# Shaping a minibinder for an ArsR family regulator

The target is an ArsR family transcriptional regulator from Bacillales.

Target sequence: MENFECRNTEVVLEKFQVVTPIFQALGDENRQQIIMLLLESKQMNVTQITDKMEISRPAVSHHLKILRQAELIVSDRHGKEIFYSIIAGEFLKQVKDLLQAIESNY

Starting minibinder: MSKEVKKVFEKIVKIILSDDDDDEKIKELIKSGPPPARKALKIGVVLIKIIKDSFKKKGKDVDSEDFKKELKKIALFIFFVILFIQ

Structure prediction before any mutation:
């Protein structure tokens, strides 16, 4: 990619559109921070997330709902607590496919 | 790091959208930025150029709000690559 050229621009555009809804869900700074926290910690409940943020617990819960609906996180019940964690598989595969399409043309 | 990367990204966008689309200036800007961001910024340049060409083929204005929305997506993608893929 020394001259910023790419042979398969139609494929790159298609793959960029596939990941766009995910990055639109990450357009909010609070949702970005939540994702950062979940990448640093394997899983966290709402209390743990709220303790590290400067927004209310209901606001954290709202952002978690948006992230879960975008399929960036999953919830898992451990007794009476609900823990959230990153969905690594399909999202990361789509991002890696995009990066590979950009870089593999040389 | 995010403030420095944002400044470099904004300068790159100005060069790509100008009449003086100079790849050597872009390479120098990337090199002047944080080392961890260099690969992600190179990827971002490819995406900016591809989307700019797509807008031109459709007769869309690169000064539009729609194009600005695409630039925001690319910026977010660059930050994601820096933080999670490198």
């Amino acid at each position: 990619m020394e001259n910023f050229e790419c042979r398969n621009t139609e494929v790159v555009l298609e793959k960029f559109q596939v990941v766009t809804p995910i990055f639109q869900a990450l357009g909010d700074e609070n949702r970005q921070q939540i994702i950062m926290l979940l990448l640093e910690s394997k899983q966290m409940n709402v209390t743990q997330i709220t303790d590290k943020m400067e927004i209310s617990r209901p606001a954290v819960s709202h952002h978690l709902k948006i992230l879960r609906q975008a399929e960036l996180i999953v919830s898992d019940r451990h007794g009476k607590e609900i823990f959230y964690s990153i969905i690594a598989g399909e999202f990361l595969k789509q991002v890696k496919d995009l990066l590979q399409a950009i870089e593999s043309n040389y | 790091m995010s403030k420095e990367v944002k400044k470099v990204f904004e300068k790159i966008v100005k060069i790509i959208l100008s009449d003086d689309d100079d790849d050597e200036k872009i390479k120098e800007l990337i090199k002047s930025g944080p080392p961890p961001a260099r690969k992600a910024l190179k990827i971002g340049v490819v995406l900016i150029k591809i989307i700019k060409d797509s807008f031109k083929k459709k007769g869309k204005d690169v000064d539009s709000e729609d194009f600005k929305k695409e630039l925001k997506k690319i910026a977010l993608f660059i930050f994601f690559v820096i933080l999670f893929i490198q």

All structures and binding outcomes here come from computation, not from experiment.

## The faces of binder helices 3 and 4

The first candidate changes K to R at position 39, V to T at position 45 and F to T at position 77, and scores above the starting design. R39 keeps the salt bridge to target E103 and adds packing against it, while T45 loses steady contact with target F4. The binder shifts, and position 77 trades the target's V95, L98 and L99 for L26 and G27, staying beside F23. No single replacement can take the credit. All three enter the template, the best design so far, on which each new candidate is built.

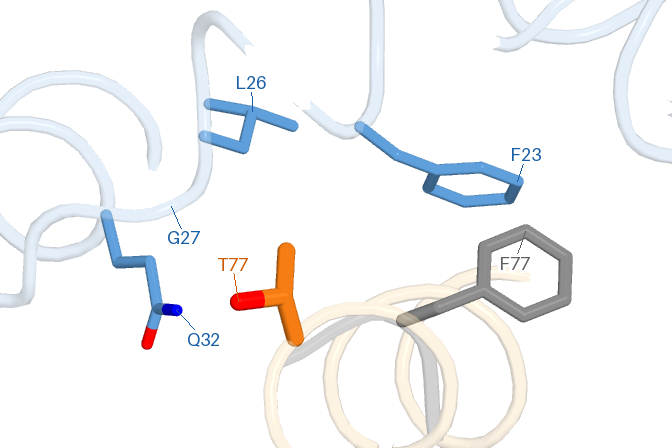
F to T at position 77 near target F23, L26 and G27, with the old binder laid onto the new pose (old side chain gray, new orange, target blue). Here and below, any dashes link polar atoms that lie close in one sampled model; some don't hold up in repeat predictions, and the text doesn't count them.

Changing I to F at position 50, V to I at position 81 and F to M at position 84 is computed to be unfavorable. F50 swaps target Y106 for T9, I81 adds target L26, and M84 swaps target M36 for F91. Elsewhere, packing on the target's L13 and F16 thins, which may outweigh gains around its F4.

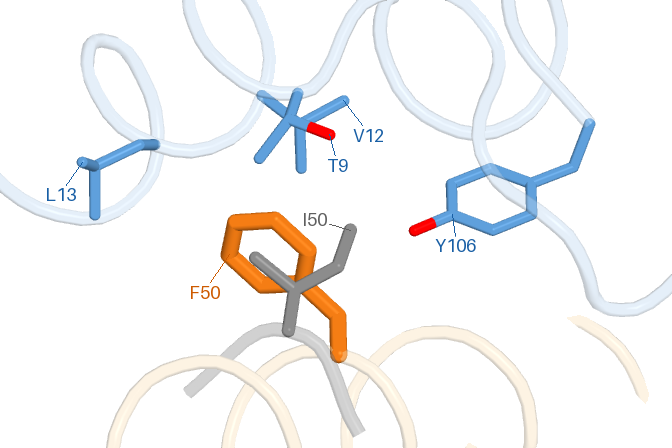
I to F at position 50, with target T9, V12, L13 and Y106.

On its own, F to W at position 84 gives a far better predicted binder. The phenylalanine touches target M36 and L39; tryptophan leaves M36, keeps L39 and reaches L26, I35, I86 and L92. Its larger ring system probably fills this hydrophobic pocket more completely. Binder F80 also gains target I35, and W84 joins the template.

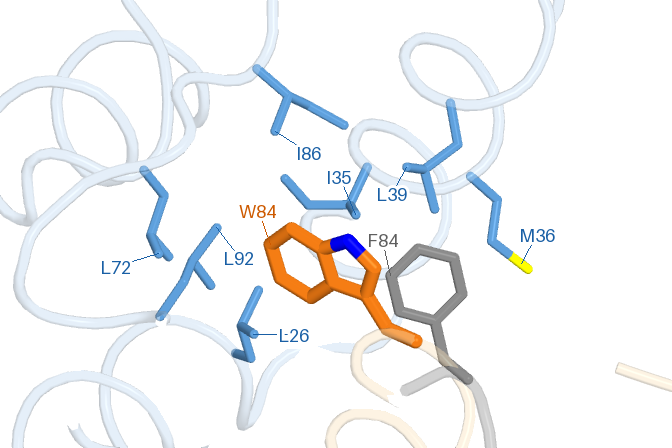
F to W at position 84, among target L26, I35, L39, I86 and L92.

A candidate with D to F at position 23, K to S at position 73 and F to M at position 80 scores far below the template. Position 23 loses target F4, and M80 keeps target M36 but lets go of L26, Q32 and I35. Binder W84 also loses part of its pocket. New hydrogen bonds from binder S73 and T77 apparently cannot make up for the missing packing.

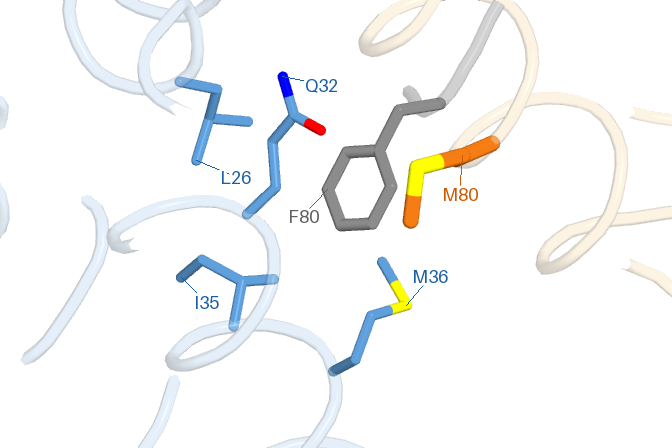
F to M at position 80, facing target L26, Q32, I35 and M36.

D to E at position 23 scores about level with the template and is not kept. The longer acidic side chain has no steady contact with target F4, suggesting that this particular contact contributes little.

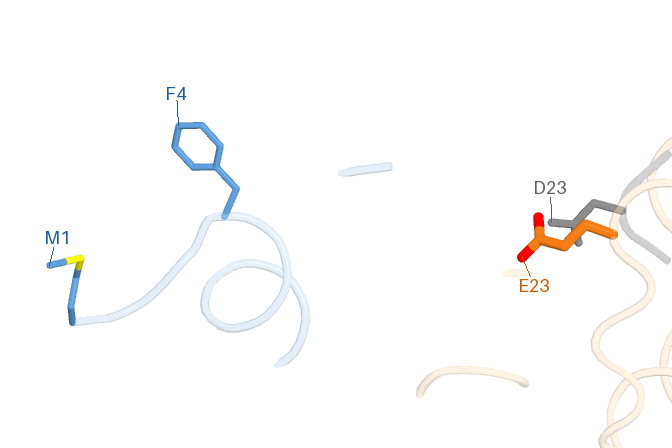
D to E at position 23, near target M1 and F4.

Replacing I with V at both positions 51 and 82 is expected to hurt greatly. V51 still meets target F16, while V82 now only grazes target L99. Each side chain is a carbon smaller, which could loosen packing, but the modest contact changes do not explain so large a drop.

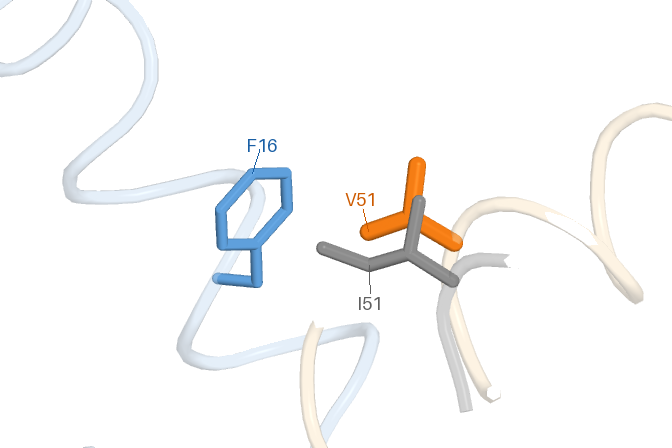
I to V at position 51, beside target F16.

## Around the target's F23 and M36

T to L at position 77 is computed to be strongly unfavorable. Leucine keeps target F23 but exchanges L26 for V95, and the binder shifts. Despite some new contacts nearby, binder I78 loses target F16 and F23, and binder S54 loses target L13. The smaller threonine may let helix 4 settle in a way that suits its neighbors.

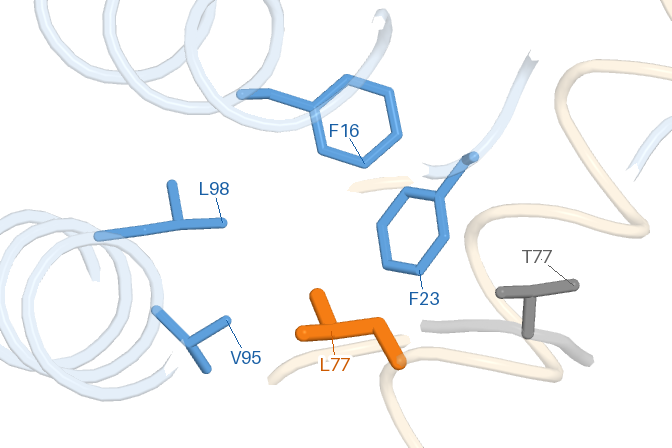
T to L at position 77 near target F16, F23 and V95, with the old binder laid onto the new pose.

Pairing I to V at position 51 with F to Y at position 80 makes a much poorer predicted binder. V51 stays on target F16, but Y80 retains only target M36, and binder W84 loses target L26, I35 and I86. The added hydroxyl may fit poorly here. As with methionine, a change at position 80 comes with weaker packing by W84, though V51 could share the blame.

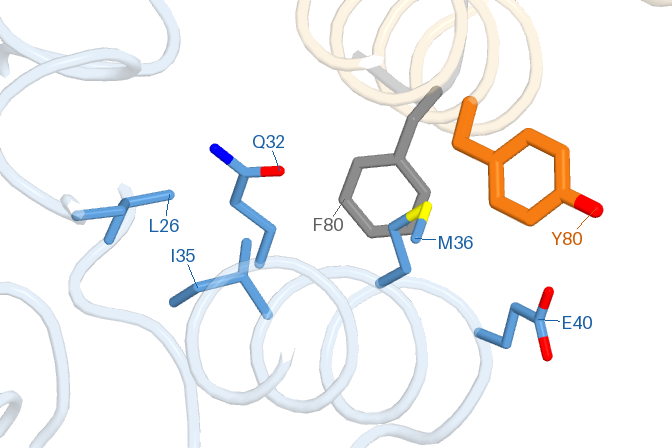
F to Y at position 80, with target L26, Q32, I35 and M36.

## The target's N-terminal loop and C-terminal helix

K to L at position 27, S to L at position 54 and I to L at position 85 together score far below the template. L27 adds target E2 to its contact with F4, and L54 stays on target L13. L85 holds target L92, V95 and K96 but loses L99. Leucine's different branching may be at fault, but this candidate cannot separate the replacements.

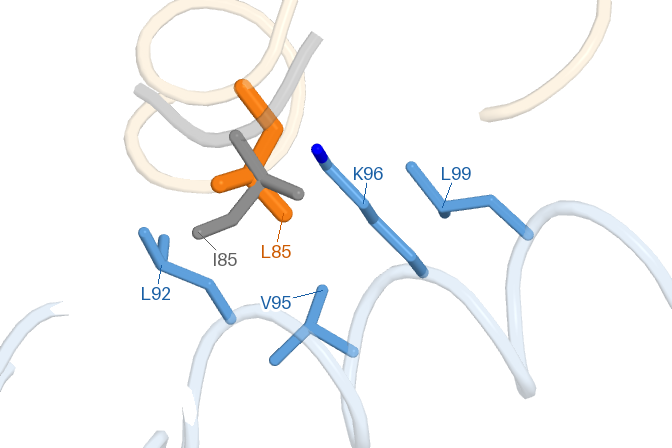
I to L at position 85, along target L92, V95, K96 and L99.

Combining D to F at position 23, K to H at position 27 and T to Y at position 77 is expected to hurt badly. In the template, the first two positions touch target F4, and T77 touches target F23 and L26. This candidate cannot be placed reliably, so its contacts are unknown. Crowding by tyrosine is plausible, given the result with leucine.

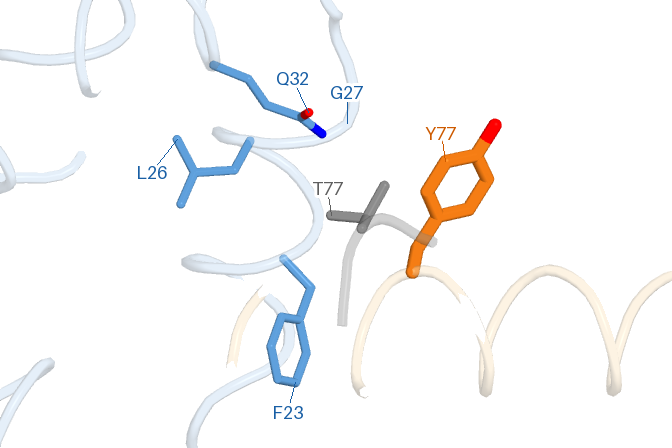
T to Y at position 77, laid onto the earlier design's pose beside target F23, L26, G27 and Q32.

The single replacement L to A at position 47 yields a far poorer predicted binder. Leucine rests against target I102, which alanine's methyl group scarcely reaches. Hydrophobic bulk seems necessary here to close the gap between the helices, and it may also support the binder's own fold.

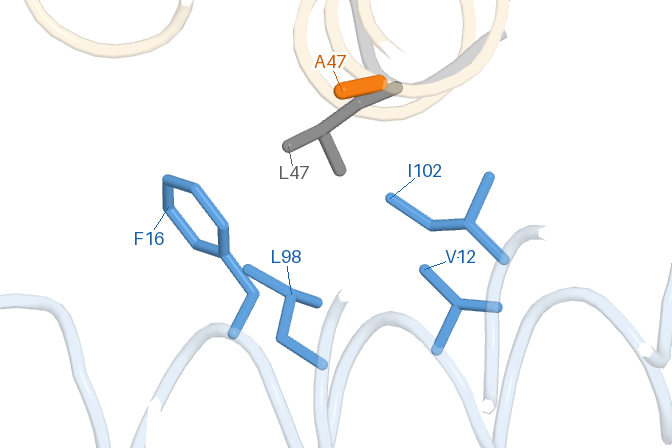
L to A at position 47, with target V12, F16, L98 and I102.

K to A at position 27 with L to S at position 76 is computed to be favorable, and both pass into the template. A27 only brushes target F4, where lysine packed against it, and position 76 has no steady target contact before or after. The contacts do not explain the gain.

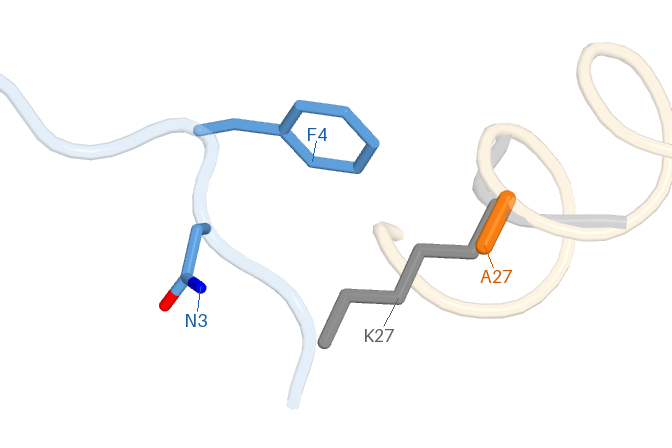
K to A at position 27, next to target N3 and F4.

The candidate carrying S to F at position 54, F to I at position 80 and I to Y at position 85 scores far below this template. No trustworthy arrangement of the complex emerges. The original residues touch target L13, the patch around I35 and the C-terminal helix, respectively, so the new shapes may disrupt several close fits at once.

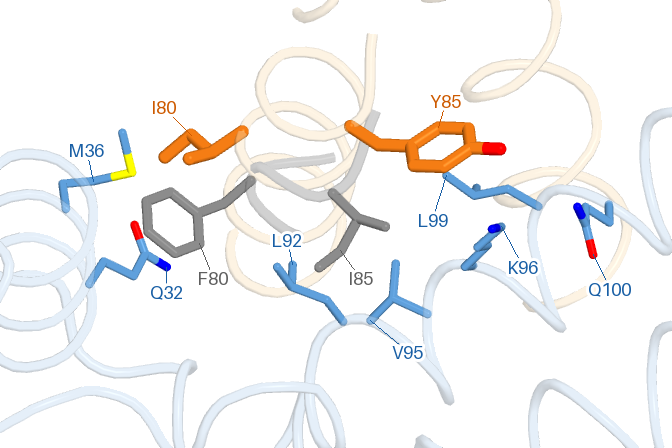
I to Y at position 85 and F to I at position 80, with target Q32, M36, V95 and L99.

## The target's first helix and nearby surfaces

I to V at position 50 plus I to N at position 74 is expected to help, and the template takes both. V50 gives up target V12 while keeping C6, T9 and L13. Neither residue at position 74 steadily touches the target. Binder D23 gains a hydrogen bond to the backbone of target F4, and binder A27 now packs against that residue. The target's loop may sit more snugly, though either replacement could be responsible.

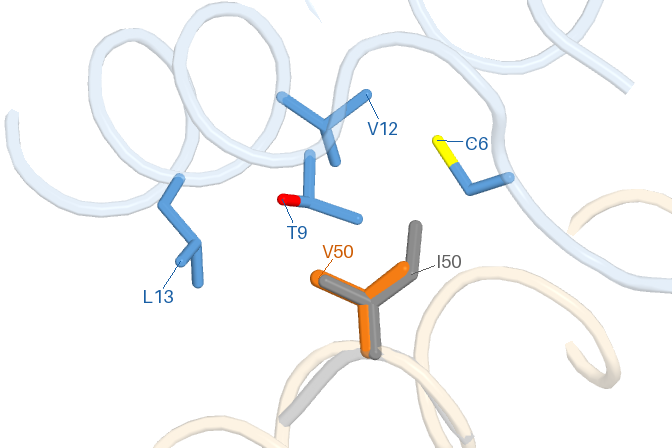
I to V at position 50, against target C6, T9, V12 and L13.

With A to S at position 27 and S to D at position 54, the design becomes a much poorer predicted binder. S27 only skims target E2 and F4, while D54 stays against target L13. Placing a charged carboxylate beside that hydrophobic side chain probably carries a cost.

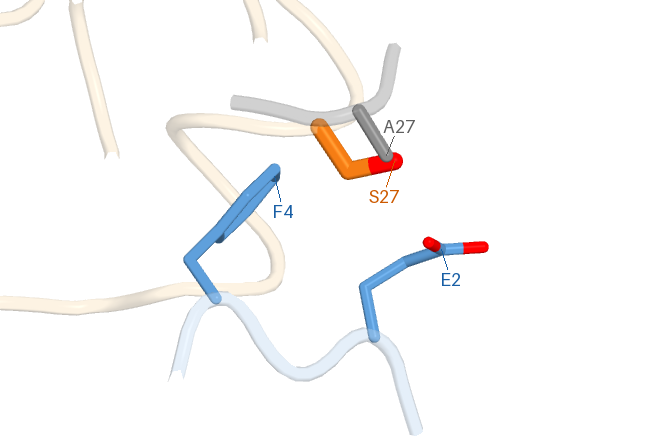
A to S at position 27, near target E2 and F4.

I to L at both positions 78 and 85 is computed to be highly unfavorable. L78 keeps target F23 but loses F16, and L85 keeps target L92 and V95 but loses K96 and L99. Leucine and isoleucine are the same size, so shape is the likely issue.

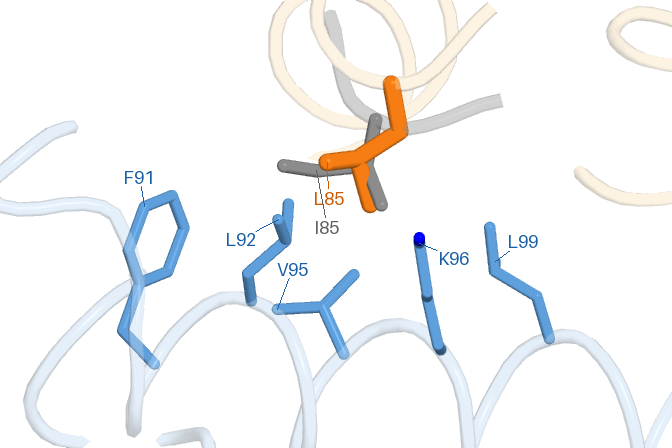
I to L at position 85, with target F91, L92, V95, K96 and L99.

I to T at position 82 scores below the template. Threonine actually packs against target L99, which isoleucine only grazes in this template, so lost contact is not the explanation. A polar hydroxyl may be unwelcome in these hydrophobic surroundings.

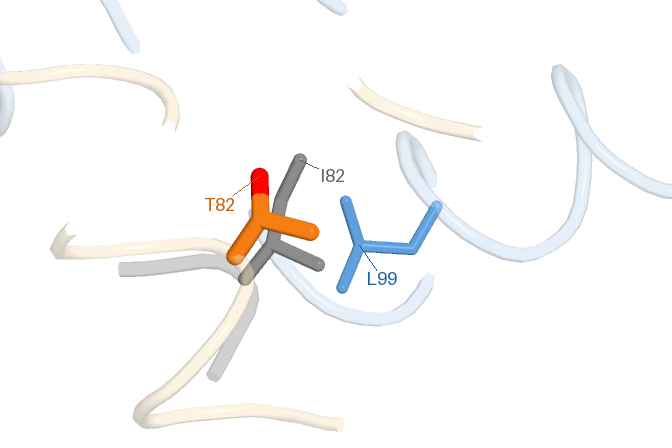
I to T at position 82, beside target L99.

Tried alone, A to S at position 27 leaves predicted binding about unchanged, and the template keeps alanine. Contact with target F4 lightens and binder K42 loses target Y106, with little apparent cost. This points to D54 as the likely problem in the earlier pair.

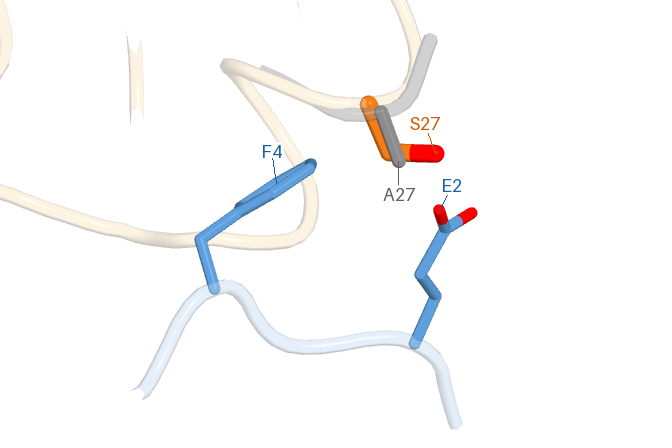
A to S at position 27, with target E2 and F4.

By itself, I to L at position 78 is expected to hurt severely. Leucine again holds target F23 and loses F16. Binder T77 also loses target G27, and a new salt bridge from binder K6 to target E29 does not compensate. Isoleucine's branching seems suited to spanning the two aromatic rings.

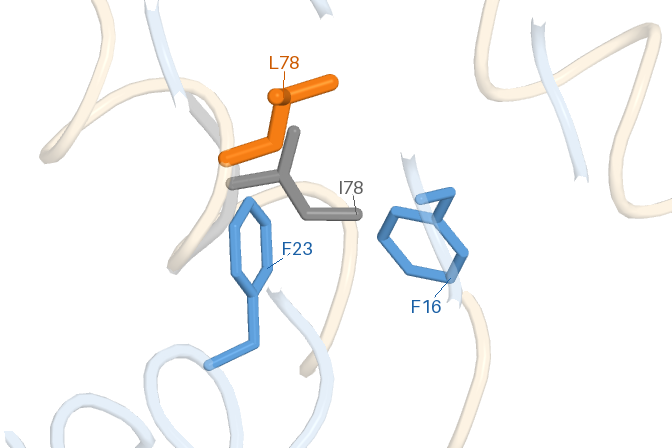
I to L at position 78, with target F16 and F23.

## The whole interface

The best design is the template completed by V50 and N74, which also carries A27, R39, T45, S76, T77 and W84. It scores far above the start, and its interface is predicted with confidence.

Final sequence: MSKEVKKVFEKIVKIILSDDDDDEKIAELIKSGPPPARRALKIGTVLIKVIKDSFKKKGKDVDSEDFKKELKKNASTIFFVILWIQ

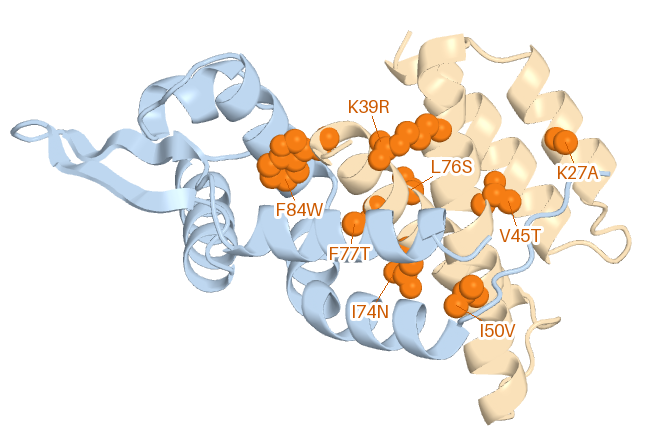
The final complex, with the target pale blue, the binder pale orange and side chains that differ from the start as orange spheres.

For this target, the predictions favor a closely fitted hydrophobic face on binder helices 3 and 4. Single replacements give the clearest guidance: a large tryptophan at position 84 for the pocket around target I35 and L39, isoleucine at 78 across target F16 and F23, leucine at 47 against target I102, and a compact threonine at 77. Isoleucine is also preferred to polar threonine at 82.

Combined replacements suggest, less firmly, keeping binder F80, I85 and I51, a modest valine at 50, an uncharged serine at 54, and a positive residue at 39 to pair with target E103. Binder positions 23 and 27, beside target F4, tolerate conservative changes.

The predictions argue against enlarging position 77, trimming position 47 to alanine, or placing a negative charge against target L13. They also warn against treating leucine and isoleucine as interchangeable, especially at position 78.